User: What is the target, and where does the nanobody sit on it?

Target: MPGVIVEVRVEPGQEVAKGDILLILEAMKMQNEIRAADAGVVSAVHVAAHDTVGGGDKLVEFAPAAAAEE

Starting nanobody: QVQLQESGGGLVQAGGSLRLSCAASGNTFGINTMGWYRQAPGKEREFVASILEDGDPYYADSVKGRFTISRDNAKNTVYLQMNSLKPEDTAVYYCAVLQGASDSGYYFEFYWGQGTQVTVSS

In silico complex, binder last:
């Protein structure tokens, strides 16, 4: 089942806290807030607004927690 | 991983009612939308209803006014109350859950139940 990226709210290098919204995904007729499971530093963003994505596609990558930038 | 357990399907006369339940268990962080799809023999799986974590529902036109979706977030369970059932509602009903979860990167997954048969006889 595909989804559509509505908005991306993070950039590479950005620090996030647990629960911060990373992006908004339209799927199942709803706009879904995809949130950080843990605090971390974004290492890559693979998507942009209006992209069509499938389940399992990598959207945002995080640096390992122990290697978070200072 | 999320596991989905559906219940409540069966055989019912036209005009009758059924209530479906689907409980999510396992790693439930990041579960967003929960919902129901259905598939009749020889047809594509079609959307029935969905509900956001805040309880905001959305319905397919074919079921508005007859079906009510609800959820209990403490139990990670979604329900579908089906009233005024018609033979056209006969299908396998599938629970679906969208989760934005991470293992080593952030992605989303859809999880599907095994399906529960609903048969409406005239």
């Amino acid at each position: 089942m595909p989804g559509v990226i509505v908005e991306v709210r993070v950039e590479p290098g950005q620090e996030v806290a647990k629960g911060d919204i990373l992006l908004i995904l339209e799927a199942m007729k709803m706009q879904n807030e995809i949130r950080a499971a843990d605090a971390g530093v974004v290492s890559a963003v693979h998507v942009a607004a209006h992209d069509t994505v499938g389940g399992g596609d990598k959207l945002v990558e995080f640096a390992p927690a122990a290697a978070a930038e200072e | 991983q999320v596991q989905l357990q559906e219940s409540g399907g069966g055989l019912v006369q036209a005009g009758g009612s059924l209530r479906l339940s689907c409980a999510a268990s396992g790693n439930t962080f990041g579960i967003n939308t929960m919902g129901w799809y259905r598939q009749a023999p020889g047809k594509e799986r079609e959307f029935v209803a969905s509900i956001l974590e805040d309880g905001d529902p959305y319905y397919a036109d074919s079921v508005k006014g007859r079906f009510t979706i609800s959820r209990d977030n403490a139990k990670n369970t979604v329900y579908l109350q089906m009233n005024s059932l018609k033979p056209e509602d006969t299908a396998v009903y599938y629970c679906a859950v969208l989760q934005g979860a991470s293992d080593s990167g952030y992605y989303f997954e859809f999880y599907w139940g095994q399906g529960t048969q609903v048969t409406v006889s005239s």

Model: It is a bacterial lipoyl-binding domain-containing protein. The nanobody's CDR3 runs along the target's stretch from Val53 to Phe62, while CDR1, CDR2 and framework residues gather around the target's Met1 and its Ala27 to Asn32 turn. Numbering is sequential along each chain, not an antibody scheme.

All structures are computed, and every verdict on binding is a prediction from a modeled interface, not a measurement. Each round is compared with the template, the best design so far.

User: The first round makes two nanobody swaps in CDR3, V97P and F108L. What happens?

Model: The pair is expected to reduce affinity sharply, and no reliable pose emerges. Phe108 rests on the target's Leu25, Val53, Gly54 and Gly55, which a smaller leucine may cover poorly. Val97 only grazes the target's Met28, but proline could distort the loop's base. Either might be responsible.

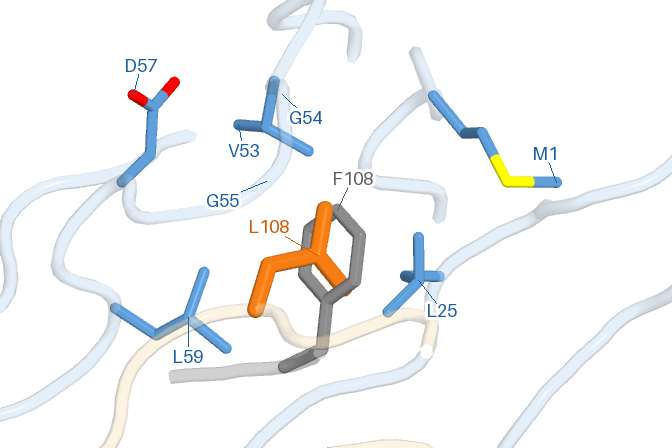
F108L near target Leu25 and Val53, with the old side chain gray, the new one orange and target residues blue. Dashes in these pictures mark polar contacts in a single prediction; the text goes by what most predictions agree on, which may be fewer bonds.

User: What about F29Y in CDR1 with Y106S in CDR3?

Model: This outperforms in silico and becomes the template. Tyr29 keeps the contact with target Ala37 but loses Ala36. Ser106 retains a backbone hydrogen bond to target Leu59 and touches Val60, giving up the ring's contacts with Leu22, Ala36, Ala37 and Phe62. These losses leave the gain unexplained.

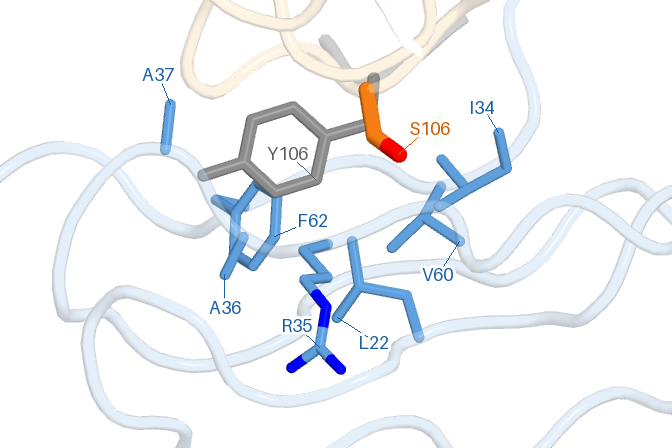
Y106S beside target Leu22, Val60 and Phe62.

User: And A96M with F110M, both in CDR3?

Model: They underperform badly in silico, with no dependable placement. Phe110 lies against the target's Met1, Ala27 and Met28, and Ala96 just brushes Met28. Methionine may be too bulky at 96 or too flexible at 110.

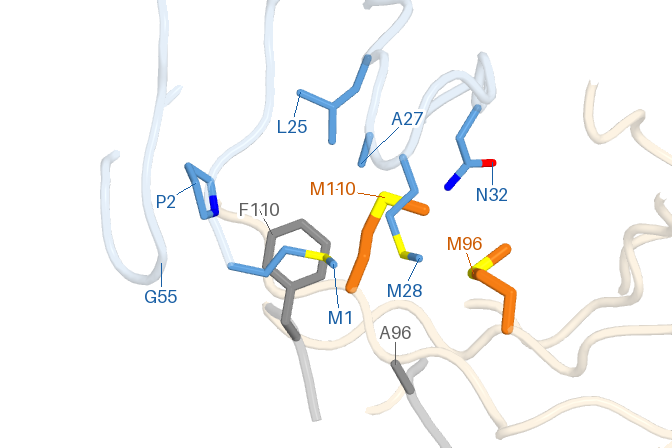
F110M and A96M near target Met1, Ala27 and Met28.

User: How do Y58K in CDR2, plus G105V and E109Y in CDR3, fare?

Model: Predicted affinity is about unchanged, so the template stays. Lys58 meets target Lys29 as tyrosine did. Val105 leans on target Lys58 and Glu61, where glycine hardly reached. Tyr109 trades a hydrogen bond to the target's Gly56 backbone for packing on Gly55 and Gly56. Gains and losses may cancel.

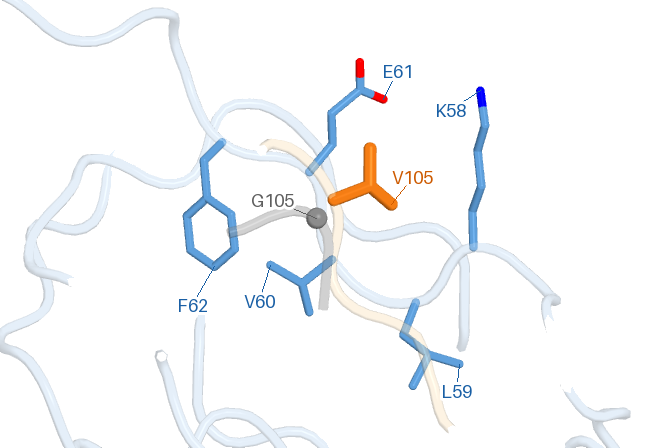
G105V beside target Lys58 and Glu61.

User: What comes of L52I in CDR2 with A101L and Y107L in CDR3?

Model: The variant runs level in silico and is not kept. Ile52 preserves the contact with target Met30, and Leu101 finds no lasting partner. Position 107 moves from the target's Asp57 and Lys58 to its greasy Leu22, Leu23, Leu59 and Val60, without a net benefit.

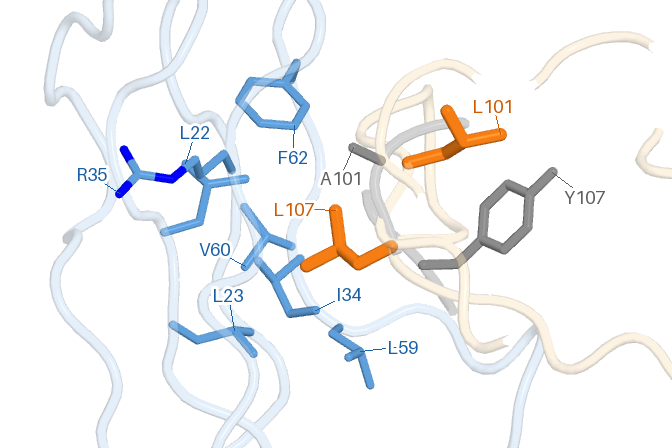
Y107L and A101L with target Leu22, Arg35 and Val60.

User: Next are Y29F and T33I in CDR1, with G105N.

Model: These are expected to reduce affinity. Ile33 still covers the target's Met28 and Met30, but touches Asn32 without threonine's hydrogen bond. Phe29 adds target Lys18 to its Ala37 contact, and Asn105 only skims the surface. The lost bond or extra bulk at 33 may contribute.

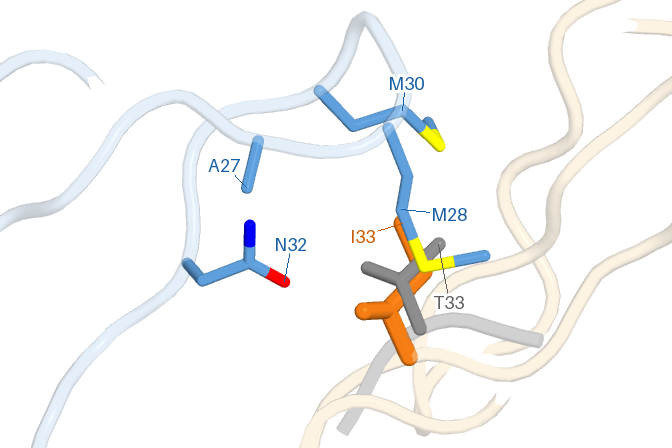
T33I among target Met28, Met30 and Asn32.

User: What do A96R and F110R do?

Model: A large drop in affinity is expected, and the model cannot settle on a pose. Ala96 and Phe110 both face target Met28, with Phe110 also on Met1 and Ala27. Two long, charged side chains probably suit this nonpolar patch poorly.

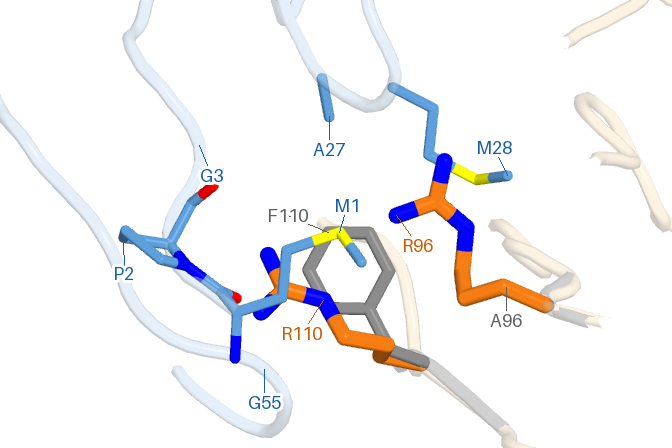
F110R and A96R, laid onto the earlier pose, near target Met1 and Met28.

User: How about T33L with Y58F?

Model: The pair underperforms in silico. Like isoleucine, Leu33 contacts the target's Met28, Met30 and Asn32 without the hydrogen bond. Phe58 keeps target Lys29 and adds Met30. Extra nonpolar contact does not seem to be enough here.

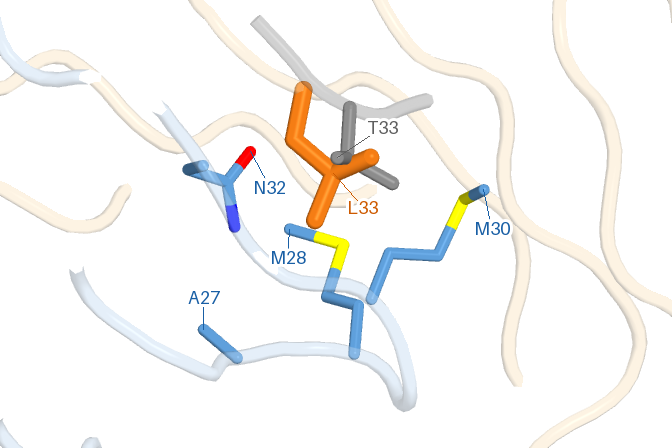
T33L next to target Met28, Met30 and Asn32.

User: And G35L in CDR1 with L52I?

Model: Affinity is expected to fall steeply, and no credible complex forms. Gly35 sits just off target Met28, while Leu52 touches Met30. Since L52I was tolerated in an earlier combination, crowding by Leu35 is the likelier cause.

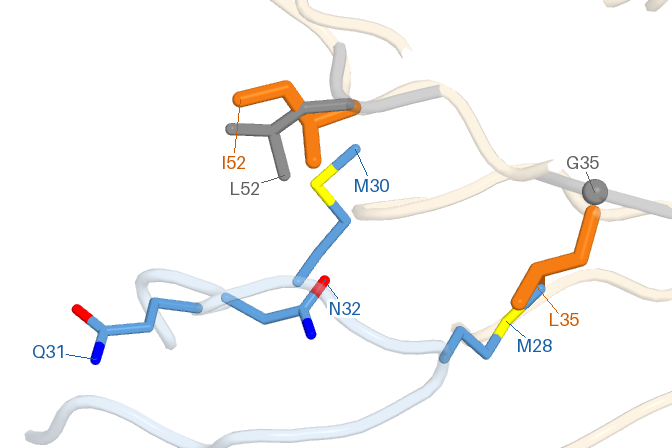
L52I and G35L, laid onto the earlier pose, near target Met28 and Met30.

User: What happens with G105V and F110I?

Model: They are expected to enhance affinity greatly, and both enter the template. Val105 again rests on target Lys58 and Glu61, and neighboring Ser104 gains a backbone hydrogen bond to target Phe62. Ile110 keeps target Met1 but releases Ala27 and Met28. Valine favors extended strands and may steady the backbone pairing, though it brought no net gain in its earlier combination, so Ile110 may matter too.

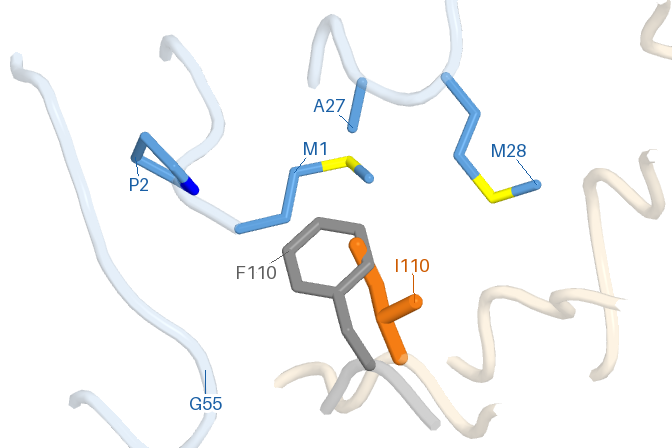
F110I near target Met1, Ala27 and Met28.

User: What about T33V with Y107S?

Model: This variant underperforms in silico. Val33 keeps the target's Met28 and Met30 and a backbone bond to Asn32, but loses the side-chain bond. Ser107 touches target Gly56 as tyrosine did, with much less bulk. Either swap could carry the cost.

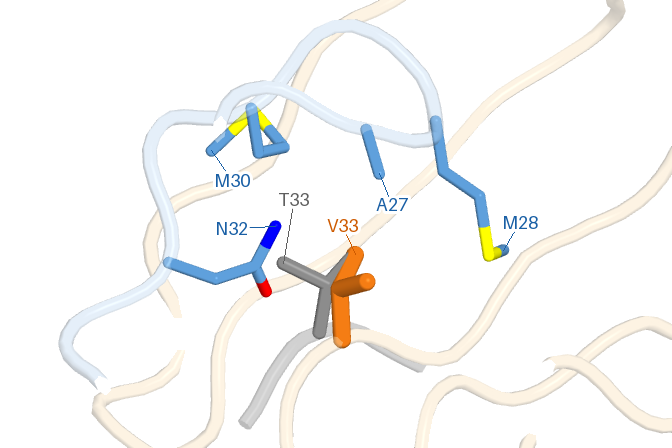
T33V beside target Met28, Met30 and Asn32.

User: Now I51N in CDR2, with S106F and F108D?

Model: Together they are expected to reduce affinity severely. Asp108 loses the whole patch around target Leu25 and Val53, plus the backbone bond to Gly56. Phe106 and Ser104 no longer pair with the target's Leu59 to Phe62 strand, while position 51 remains marginal. A charge replacing the ring at 108 plausibly dislodges the loop.

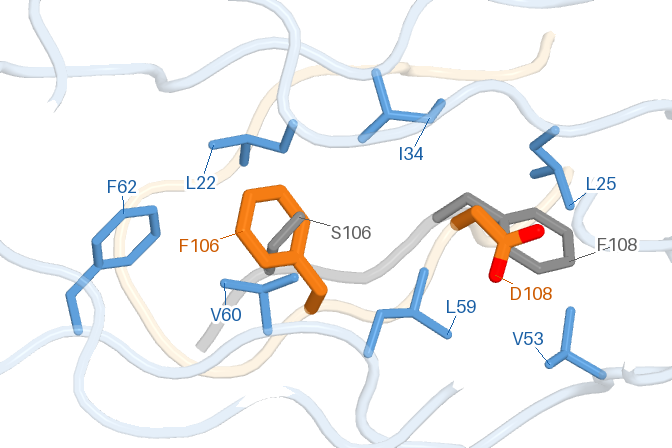
S106F and F108D with target Leu25, Val53 and Val60.

User: How do D56S in CDR2, S106Y and Y107S compare?

Model: They underperform the template in silico. Tyr106 regains the target's Leu22, Ala36 and Phe62 and a hydrogen bond to the Ala37 backbone. Ser56 still hardly reaches target Met30, and Ser107 stays on target Gly56. The contacts don't explain the decline, although Y107S recurs from another losing round.

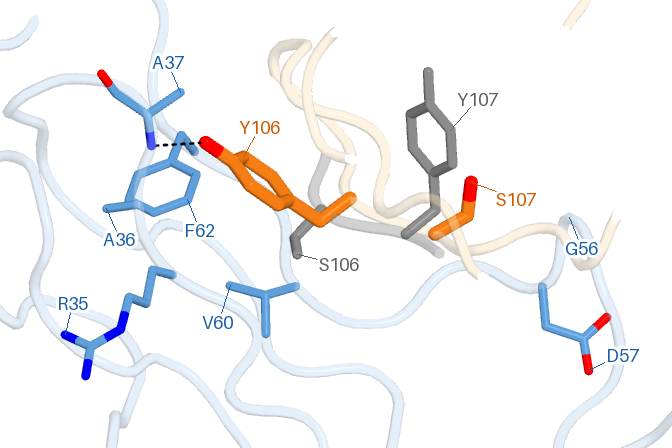
S106Y and Y107S with target Ala37, Gly56 and Phe62.

User: And T33V, S104R and S106Y together?

Model: This set is expected to enhance affinity and becomes the template. Arg104 keeps its backbone bond to target Phe62 and adds a salt bridge with Glu61. Tyr106 nestles among target Leu22, Ile34, Ala36 and Phe62 and bonds to the Ala37 backbone. Val33 again gives up the side-chain bond to target Asn32. The salt bridge is a plausible contributor, and the earlier setbacks with Val33 and Tyr106 may owe more to Ser107.

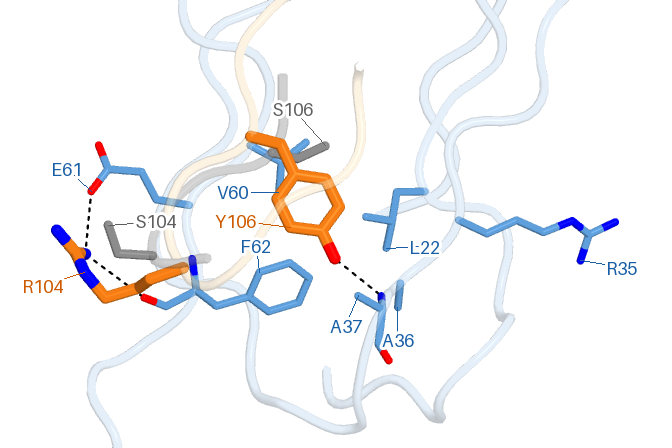
S106Y and S104R with target Leu22, Glu61 and Phe62.

User: What follows from L52N, Y58E and Y107S?

Model: They underperform by a wide margin in silico. Asn52 holds on to target Met30. Glu58 also touches Met30 but loses target Lys29, despite their opposite charges. Ser107 contacts target Gly56, where tyrosine was meeting Lys58. Removing the two aromatic rings may be the problem.

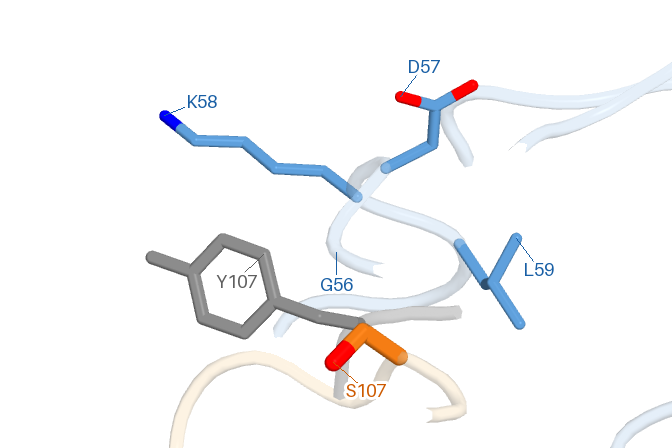
Y107S near target Gly56 and Lys58.

User: What about L52N with G100I and D103G in CDR3?

Model: The trio outperforms in silico and is carried forward. Ile100 settles against target Ile34, a hydrophobic match glycine could not make. Asn52 keeps target Met30, and position 103 stays at the fringe of target Phe62. Tyr29 loses its hold on target Ala37. The new packing may help, as may removing an aspartate near the acidic target, but neither is isolated.

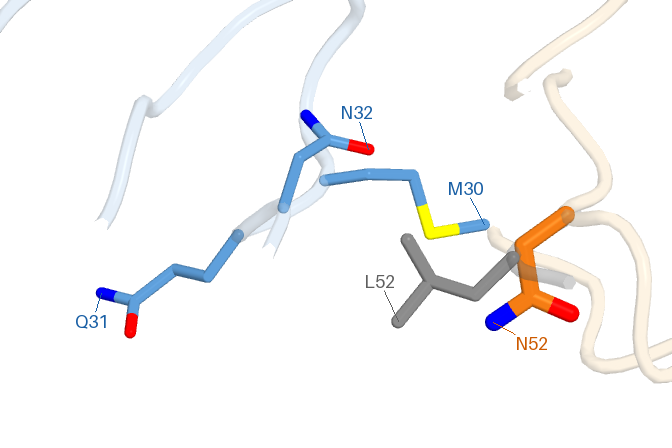
L52N beside target Met30 and Asn32.

User: How do G35A and Y58L fare?

Model: They are expected to reduce affinity. Ala35 now presses on target Met28, and Leu58 touches target Lys29 as tyrosine did. Even a methyl group may crowd position 35, or leucine may cover the lysine less well.

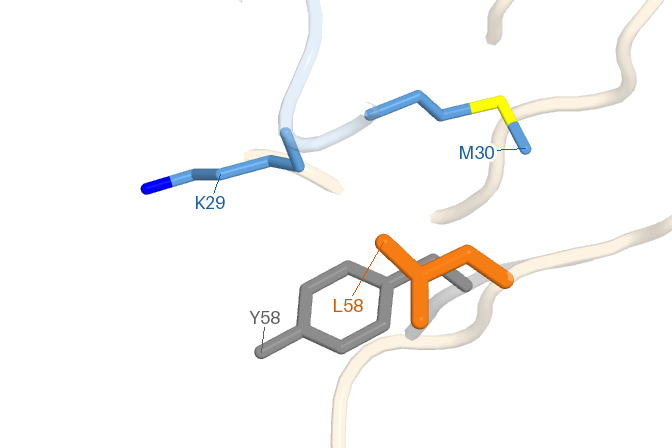
Y58L near target Lys29 and Met30.

User: And N52A, R104T and Y106L?

Model: That combination underperforms in silico. Thr104 keeps the backbone bond to target Phe62 but loses the Glu61 salt bridge. Leu106 preserves strand pairing yet drops target Leu22, Ala36, Phe62 and the Ala37 bond. Ala52 still meets target Met30, so the CDR3 losses are the likelier explanation.

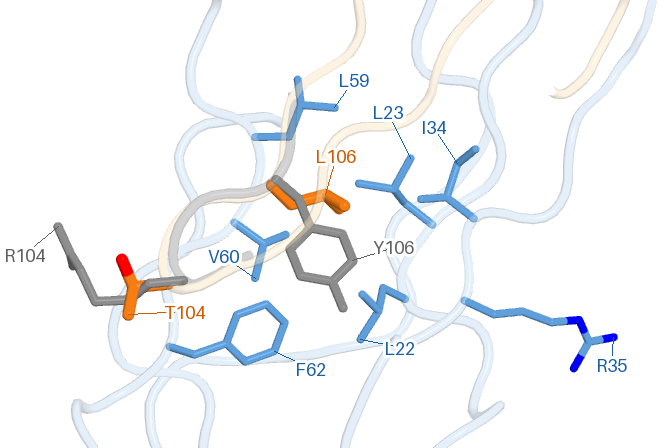
Y106L and R104T with target Leu22, Ile34 and Phe62.

User: Which design is best overall?

Model: The template from the L52N, G100I and D103G round, which far outperforms the start in silico and has a confidently predicted interface. It also carries F29Y, T33V, S104R, G105V and F110I, with Tyr106 restored.

Final nanobody: QVQLQESGGGLVQAGGSLRLSCAASGNTYGINVMGWYRQAPGKEREFVASINEDGDPYYADSVKGRFTISRDNAKNTVYLQMNSLKPEDTAVYYCAVLQIASGRVYYFEIYWGQGTQVTVSS

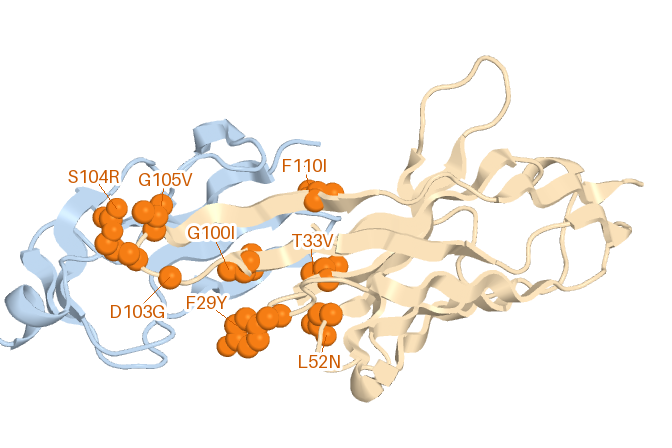
The whole final complex, with the target pale blue, the nanobody pale orange and side chains that differ from the start as orange spheres.

User: So what does this target want from a binder?

Model: The predictions favor a CDR3 that pairs its backbone with the target's Gly56, Leu59, Val60 and Phe62. Along it, they favor Phe108 over target Leu25 and Val53, Arg104 opposite target Glu61, and a branched Val105. Tyr106 suits the hollow by target Leu22 and Phe62 in the best design, though serine also works in earlier templates. Ile100 and Ile110 supply nonpolar cover for target Ile34 and Met1.

Around the target's Met28 to Met30, they favor compact side chains: threonine or valine at binder position 33, glycine at 35 and alanine at 96. Position 52 is more tolerant, and tyrosine at 58 sits well on target Lys29.

They disfavor bulk at 35 and 96, charge at 108 and 110, proline at 97 and serine at 107. Because swaps always come in groups, each preference remains an inference.